Biochemist: How does an antibody grip a mostly helical patch where greasy methionines and leucines lie beside charged side chains? The target is an anti-sigma factor antagonist from Spirochaetota: MDLVIEEKNGEGCDIVALSGRLNGASAPEFKQRIRQIVEGGKSRLILDMAGVSFIDSSGLSALISGLKATREAGGFLRLASLGSQVAAVIKLMMLDRVFDVYADVTAAMP

The starting Fv, numbered sequentially along each chain, is: VH: EVQLVESGGGLVQPGGSLRLSCAASGFTFSDYVYHWVRQAPGKGLEWVAVINPAIDSTAYADSVKGRFTISADTSKNTAYLQMNSLRAEDTAVYYCARLDLGPSGIFDYWGQGTLVTVSS VL: DIQMTQSPSSLSASVGDRVTITCRASQDISSFLAWYQQKPGKAPKLLIYSASTLESGVPSRFSGSGSGTDFTLTISSLQPEDFATYYCQQIFNPLATFGQGTKVEIK

Structural biologist: It has to cover the nonpolar surface without stranding polar groups. All structures and binding outcomes here are computed, not measured. Binder residues carry VH or VL; the others are the target's.

Biochemist: In CDR-H3, VH L101 rests against D56, S57, L60, V89 and M93, while VH G102 grazes F54, Q85 and V89. With VH L101W and VH G102L, would the complex be more or less stable?

Structural biologist: About equally stable, by prediction, so the start remains the working design. Tryptophan keeps the same partners, the new leucine meets F54 and D56, and VH I55 reaches I64. The added contacts bring no evident benefit.

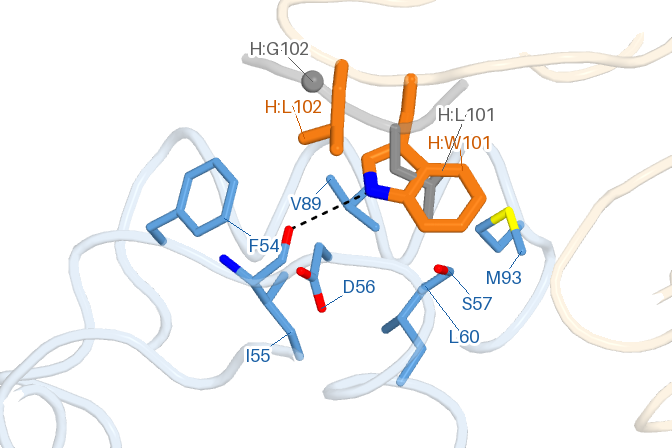
VH L101W and VH G102L near target F54, D56 and M93, with old side chains gray, new ones orange and target residues blue. Here and below, any dashes link polar atoms that lie close in one sampled model; the description keeps to bonds found in a majority of the models.

Biochemist: VH S57 in CDR-H2 touches M94 and hydrogen-bonds to R97; the backbone of VL F92 in CDR-L3 bonds to K91. Does VH S57L with VL F92Y raise, lower or preserve binding?

Structural biologist: It lowers predicted binding sharply, and no reliable arrangement emerges. Leucine may crowd the space beside M94 and R97, though either edit could be responsible.

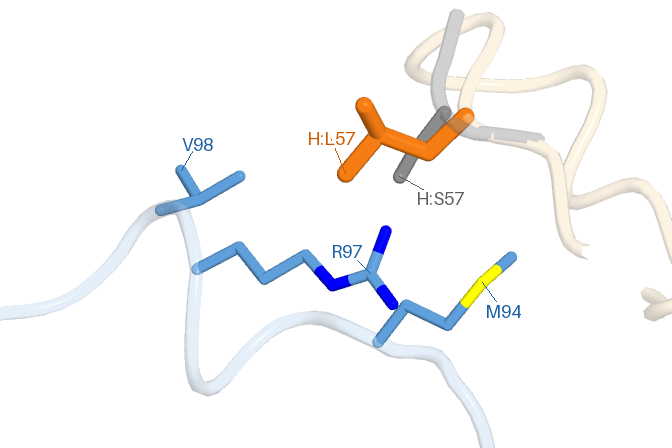
VH S57L beside target M94, R97 and V98.

Biochemist: VH I55 in CDR-H2 lies against L95 and V98, and VH L99 in CDR-H3 against L92. Should I expect VH I55Y with VH L99M to leave binding intact or change it?

Structural biologist: Expect a large change for the worse. The binder cannot be placed with confidence, so disrupted aliphatic packing is only a guess.

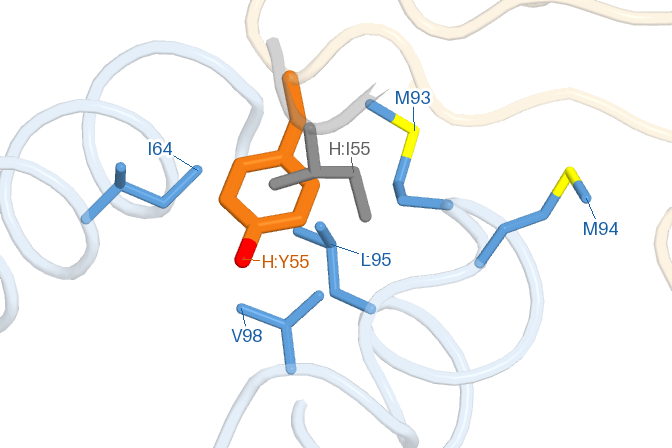
VH I55Y near target I64, L95 and V98.

Biochemist: VH Y32 in CDR-H1 touches target S57, and the VH T58 backbone bonds to R97. Is the variant with VH Y32F and VH T58R worth synthesizing for tighter binding?

Structural biologist: No, it is predicted to bind worse. Phenylalanine still touches target S57, but arginine loses the bond and only brushes M94 and R97, while VL P94 leaves L92. Repulsion between the arginines may contribute.

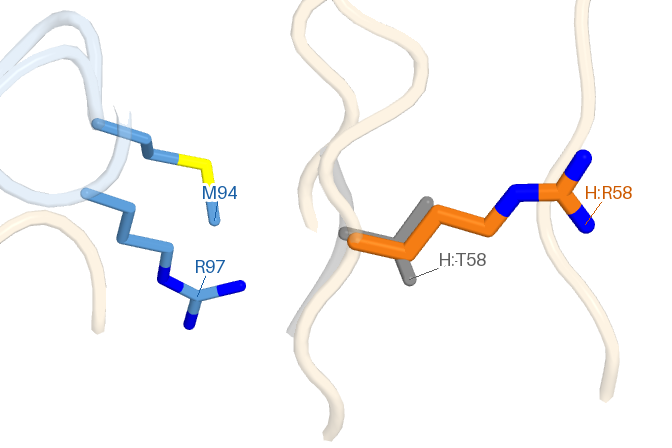
VH T58R beside target M94 and R97.

Biochemist: Take VH I55Y, at the L95 and V98 contact, with VH G105F, where glycine skims L92. Is this variant predicted to bind more strongly?

Structural biologist: No, it appears far weaker, with no dependable model of the complex. The rings may be too bulky, but their effects cannot be separated.

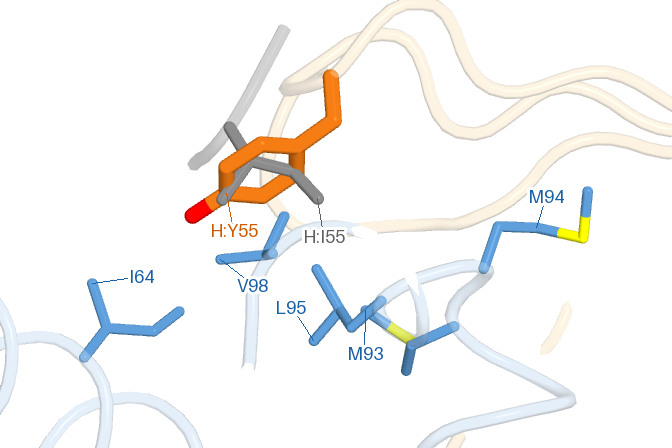
VH I55Y with target M93, M94, L95 and V98.

Biochemist: VH S57I replaces the serine contacting M94 and R97, and VH S104G one that grazes L92. Would that complex be more or less stable?

Structural biologist: Less stable, as modelled. Isoleucine keeps M94 without bonding to R97, glycine still grazes L92, and VL F92 loses its K91 bond. The larger branched side chain might nudge the interface out of register.

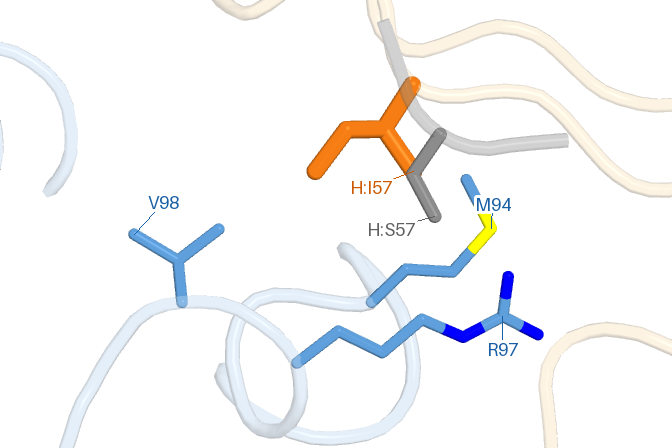
VH S57I beside target M94, R97 and V98.

Biochemist: VH L99T alters the L92 contact, and VH L101F the leucine spanning D56, S57, L60, V89 and M93. Is binding raised, lowered or preserved?

Structural biologist: Lowered, in the prediction. Threonine has no lasting partner, phenylalanine retains only target D56 and S57, and VL P94 slips off K91. Uncovering hydrophobic surface probably costs stability.

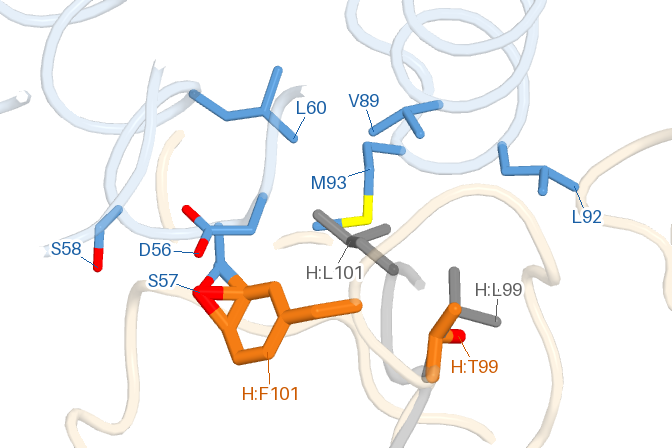
VH L101F and VH L99T near target D56, S57, V89, L92 and M93.

Biochemist: Would VH S57L, at the M94 and R97 contact, with VL F92R, where the backbone bonds to K91, leave binding intact?

Structural biologist: Computed binding becomes much worse, with no trustworthy structure to inspect. Both variants containing VH S57L fare badly, which casts suspicion on it, but both also replace VL F92.

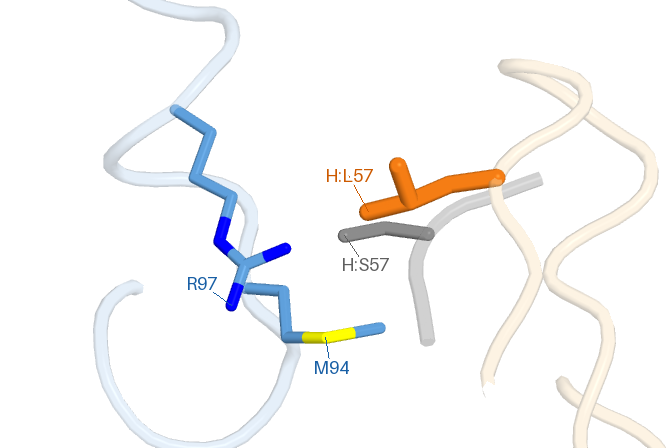
VH S57L with target M94 and R97.

Biochemist: VH A59 in CDR-H2 hardly reaches R97, and VL I91 in CDR-L3 hardly reaches L92. Is VH A59S with VL I91L worth making?

Structural biologist: Likely yes: predicted binding improves, and both edits enter the working design. Serine hydrogen-bonds to R97, leucine stays marginal at L92, and VH L101 loses target S57. The hydroxyl is a plausible cause, though it is never tested alone.

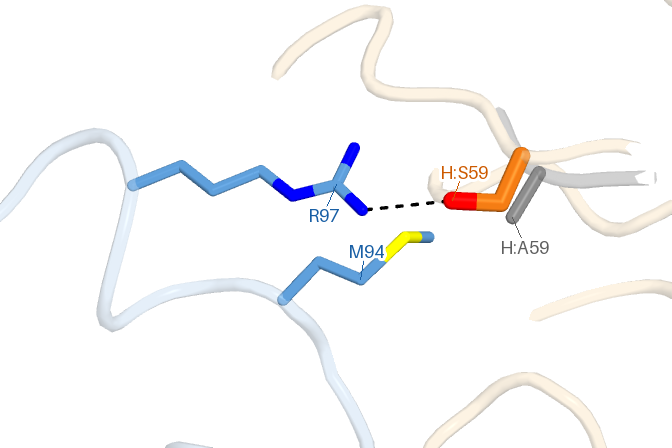
VH A59S beside target M94 and R97.

Biochemist: VH I55N and VH L99E replace the side chains covering L95, V98 and L92. Is stronger binding predicted?

Structural biologist: No, it appears much weaker, and the binder's placement is uncertain. An amide and a carboxylate would presumably give up water for little return against those hydrocarbons.

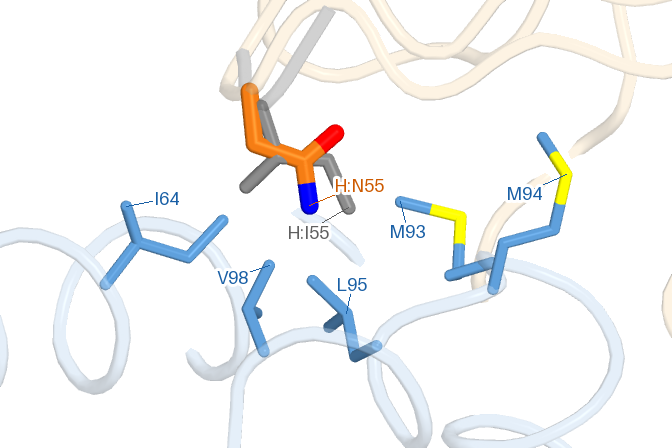
VH I55N, overlaid on the earlier design's pose, near target I64, L95 and V98.

Biochemist: VH S57N changes the serine at M94 and R97, and VL A96S an alanine without a steady partner. More stable or less?

Structural biologist: Far less stable, by prediction. Asparagine touches M94 and bonds to its backbone, but VH positions 57, 58 and 59 all lose their R97 bonds. VL S96 stays unengaged, so releasing R97 seems the likelier cause.

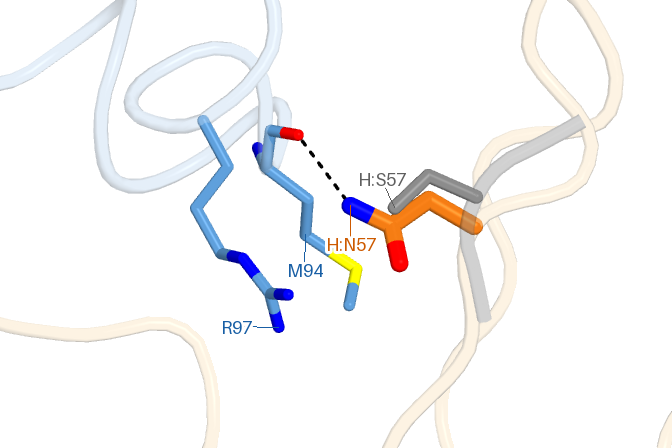
VH S57N beside target M94 and R97.

Biochemist: VH I51 brushes M94, while VL P94 in CDR-L3 now sits against L92 and M94. What does VH I51L with VL P94S do to binding?

Structural biologist: It lowers modelled binding. Leucine makes no steady contact, and serine keeps only M94. VH I55 gains M94, but VH G102 loses a backbone bond to Q85. Proline may supply both nonpolar surface and loop rigidity.

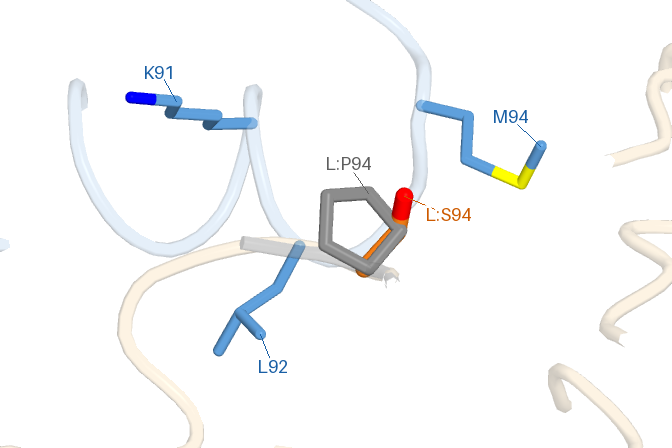
VL P94S near target K91, L92 and M94.

Biochemist: VH L101 currently contacts D56, L60, V89 and M93, and VH G102 has that Q85 bond. Should I expect VH L101V with VH G102T to change binding?

Structural biologist: Yes, for the better in the prediction, and both join the working design. Valine keeps V89 and M93, threonine trades the Q85 bond for contact with F54 and D56, and VH Y32 regains target S57. Two compact side chains may share this surface more comfortably.

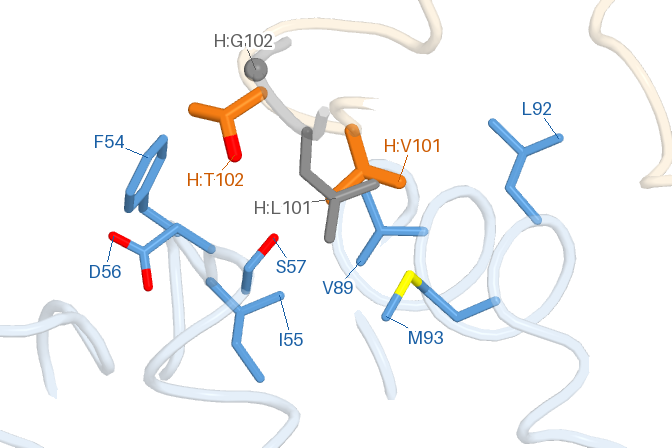
VH L101V and VH G102T near target F54, D56, V89 and M93.

Biochemist: VH D31 in CDR-H1 hydrogen-bonds to S61 and, through its backbone, to target S57. VH S57 still engages M94 and R97. Is VH D31L with VH S57A worth synthesizing?

Structural biologist: Probably, since computed binding improves; the working design takes both. Leucine lies against target S57 and alanine against M94. Those hydrogen bonds disappear, as do the contacts of VH Y32 with target S57 and VH I55 with I64, so contacts don't readily explain the gain. Perhaps nonpolar groups are cheaper to bury here.

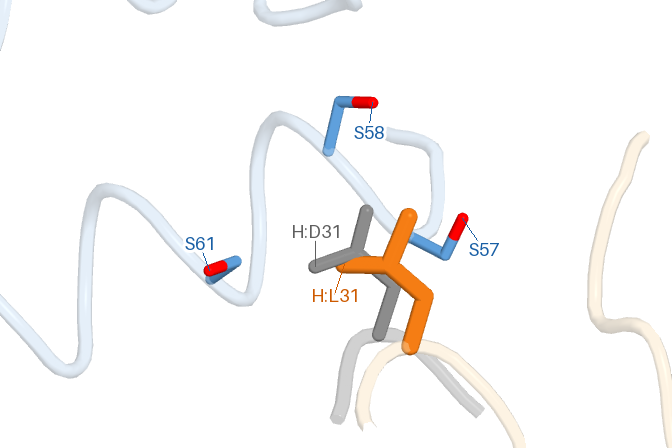
VH D31L beside target S57, S58 and S61.

Biochemist: VH I55 covers L95 and V98, and VH A57 touches M94. Is VH I55Y with VH A57Y predicted to bind more strongly?

Structural biologist: No, far more weakly in the model. Both keep their partners, VH Y55 adds I64, VH Y57 adds R97 and V98, and the VH L31 backbone bonds to target S57. But VH T58 and VH S59 lose their R97 bonds, and VH T102 loses D56. The rings probably displace interactions worth more than they add.

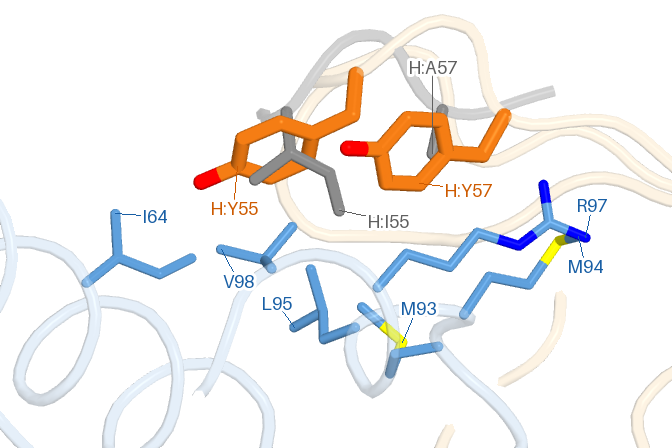
VH I55Y and VH A57Y near target I64, M94, L95, R97 and V98.

Biochemist: Which design comes out best overall?

Structural biologist: The one carrying VH D31L, VH S57A, VH A59S, VH L101V, VH G102T and VL I91L. It has a confidently modelled interface and is predicted to bind far better than the start: VH: EVQLVESGGGLVQPGGSLRLSCAASGFTFSLYVYHWVRQAPGKGLEWVAVINPAIDATSYADSVKGRFTISADTSKNTAYLQMNSLRAEDTAVYYCARLDVTPSGIFDYWGQGTLVTVSS VL: DIQMTQSPSSLSASVGDRVTITCRASQDISSFLAWYQQKPGKAPKLLIYSASTLESGVPSRFSGSGSGTDFTLTISSLQPEDFATYYCQQLFNPLATFGQGTKVEIK

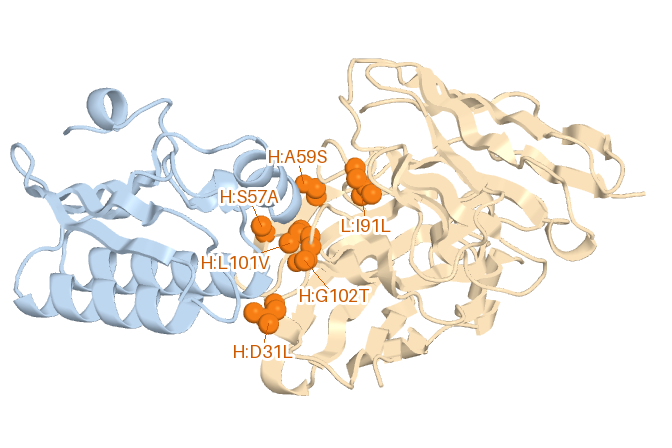
The whole final complex, with the target pale blue, the binder pale orange and side chains that differ from the start as orange spheres.

Biochemist: So what does this target want from a binder?

Structural biologist: The predictions favor modest nonpolar side chains over its hydrophobic stretch: VH I55 on L95 and V98, VH L99 on L92, VH V101 on V89 and M93, and VL P94 on K91, L92 and M94. At the rim, VH L31 meets target S57, and VH T102 meets F54 and D56.

They also favor a small residue at VH 57, leaving R97 free to bond with VH S59 and the VH T58 backbone. Further hydrogen bonds join VH N52 to the M93 backbone, and the backbones of VH P103 and VL F92 to Q85 and K91, respectively.

Because the edits came in pairs, single-position rules are inferences. Still, the predictions argue against anything larger than serine at VH 57, tyrosine or asparagine at VH 55, arginine at VH 58, and polar replacements at VH 99 or VL 94.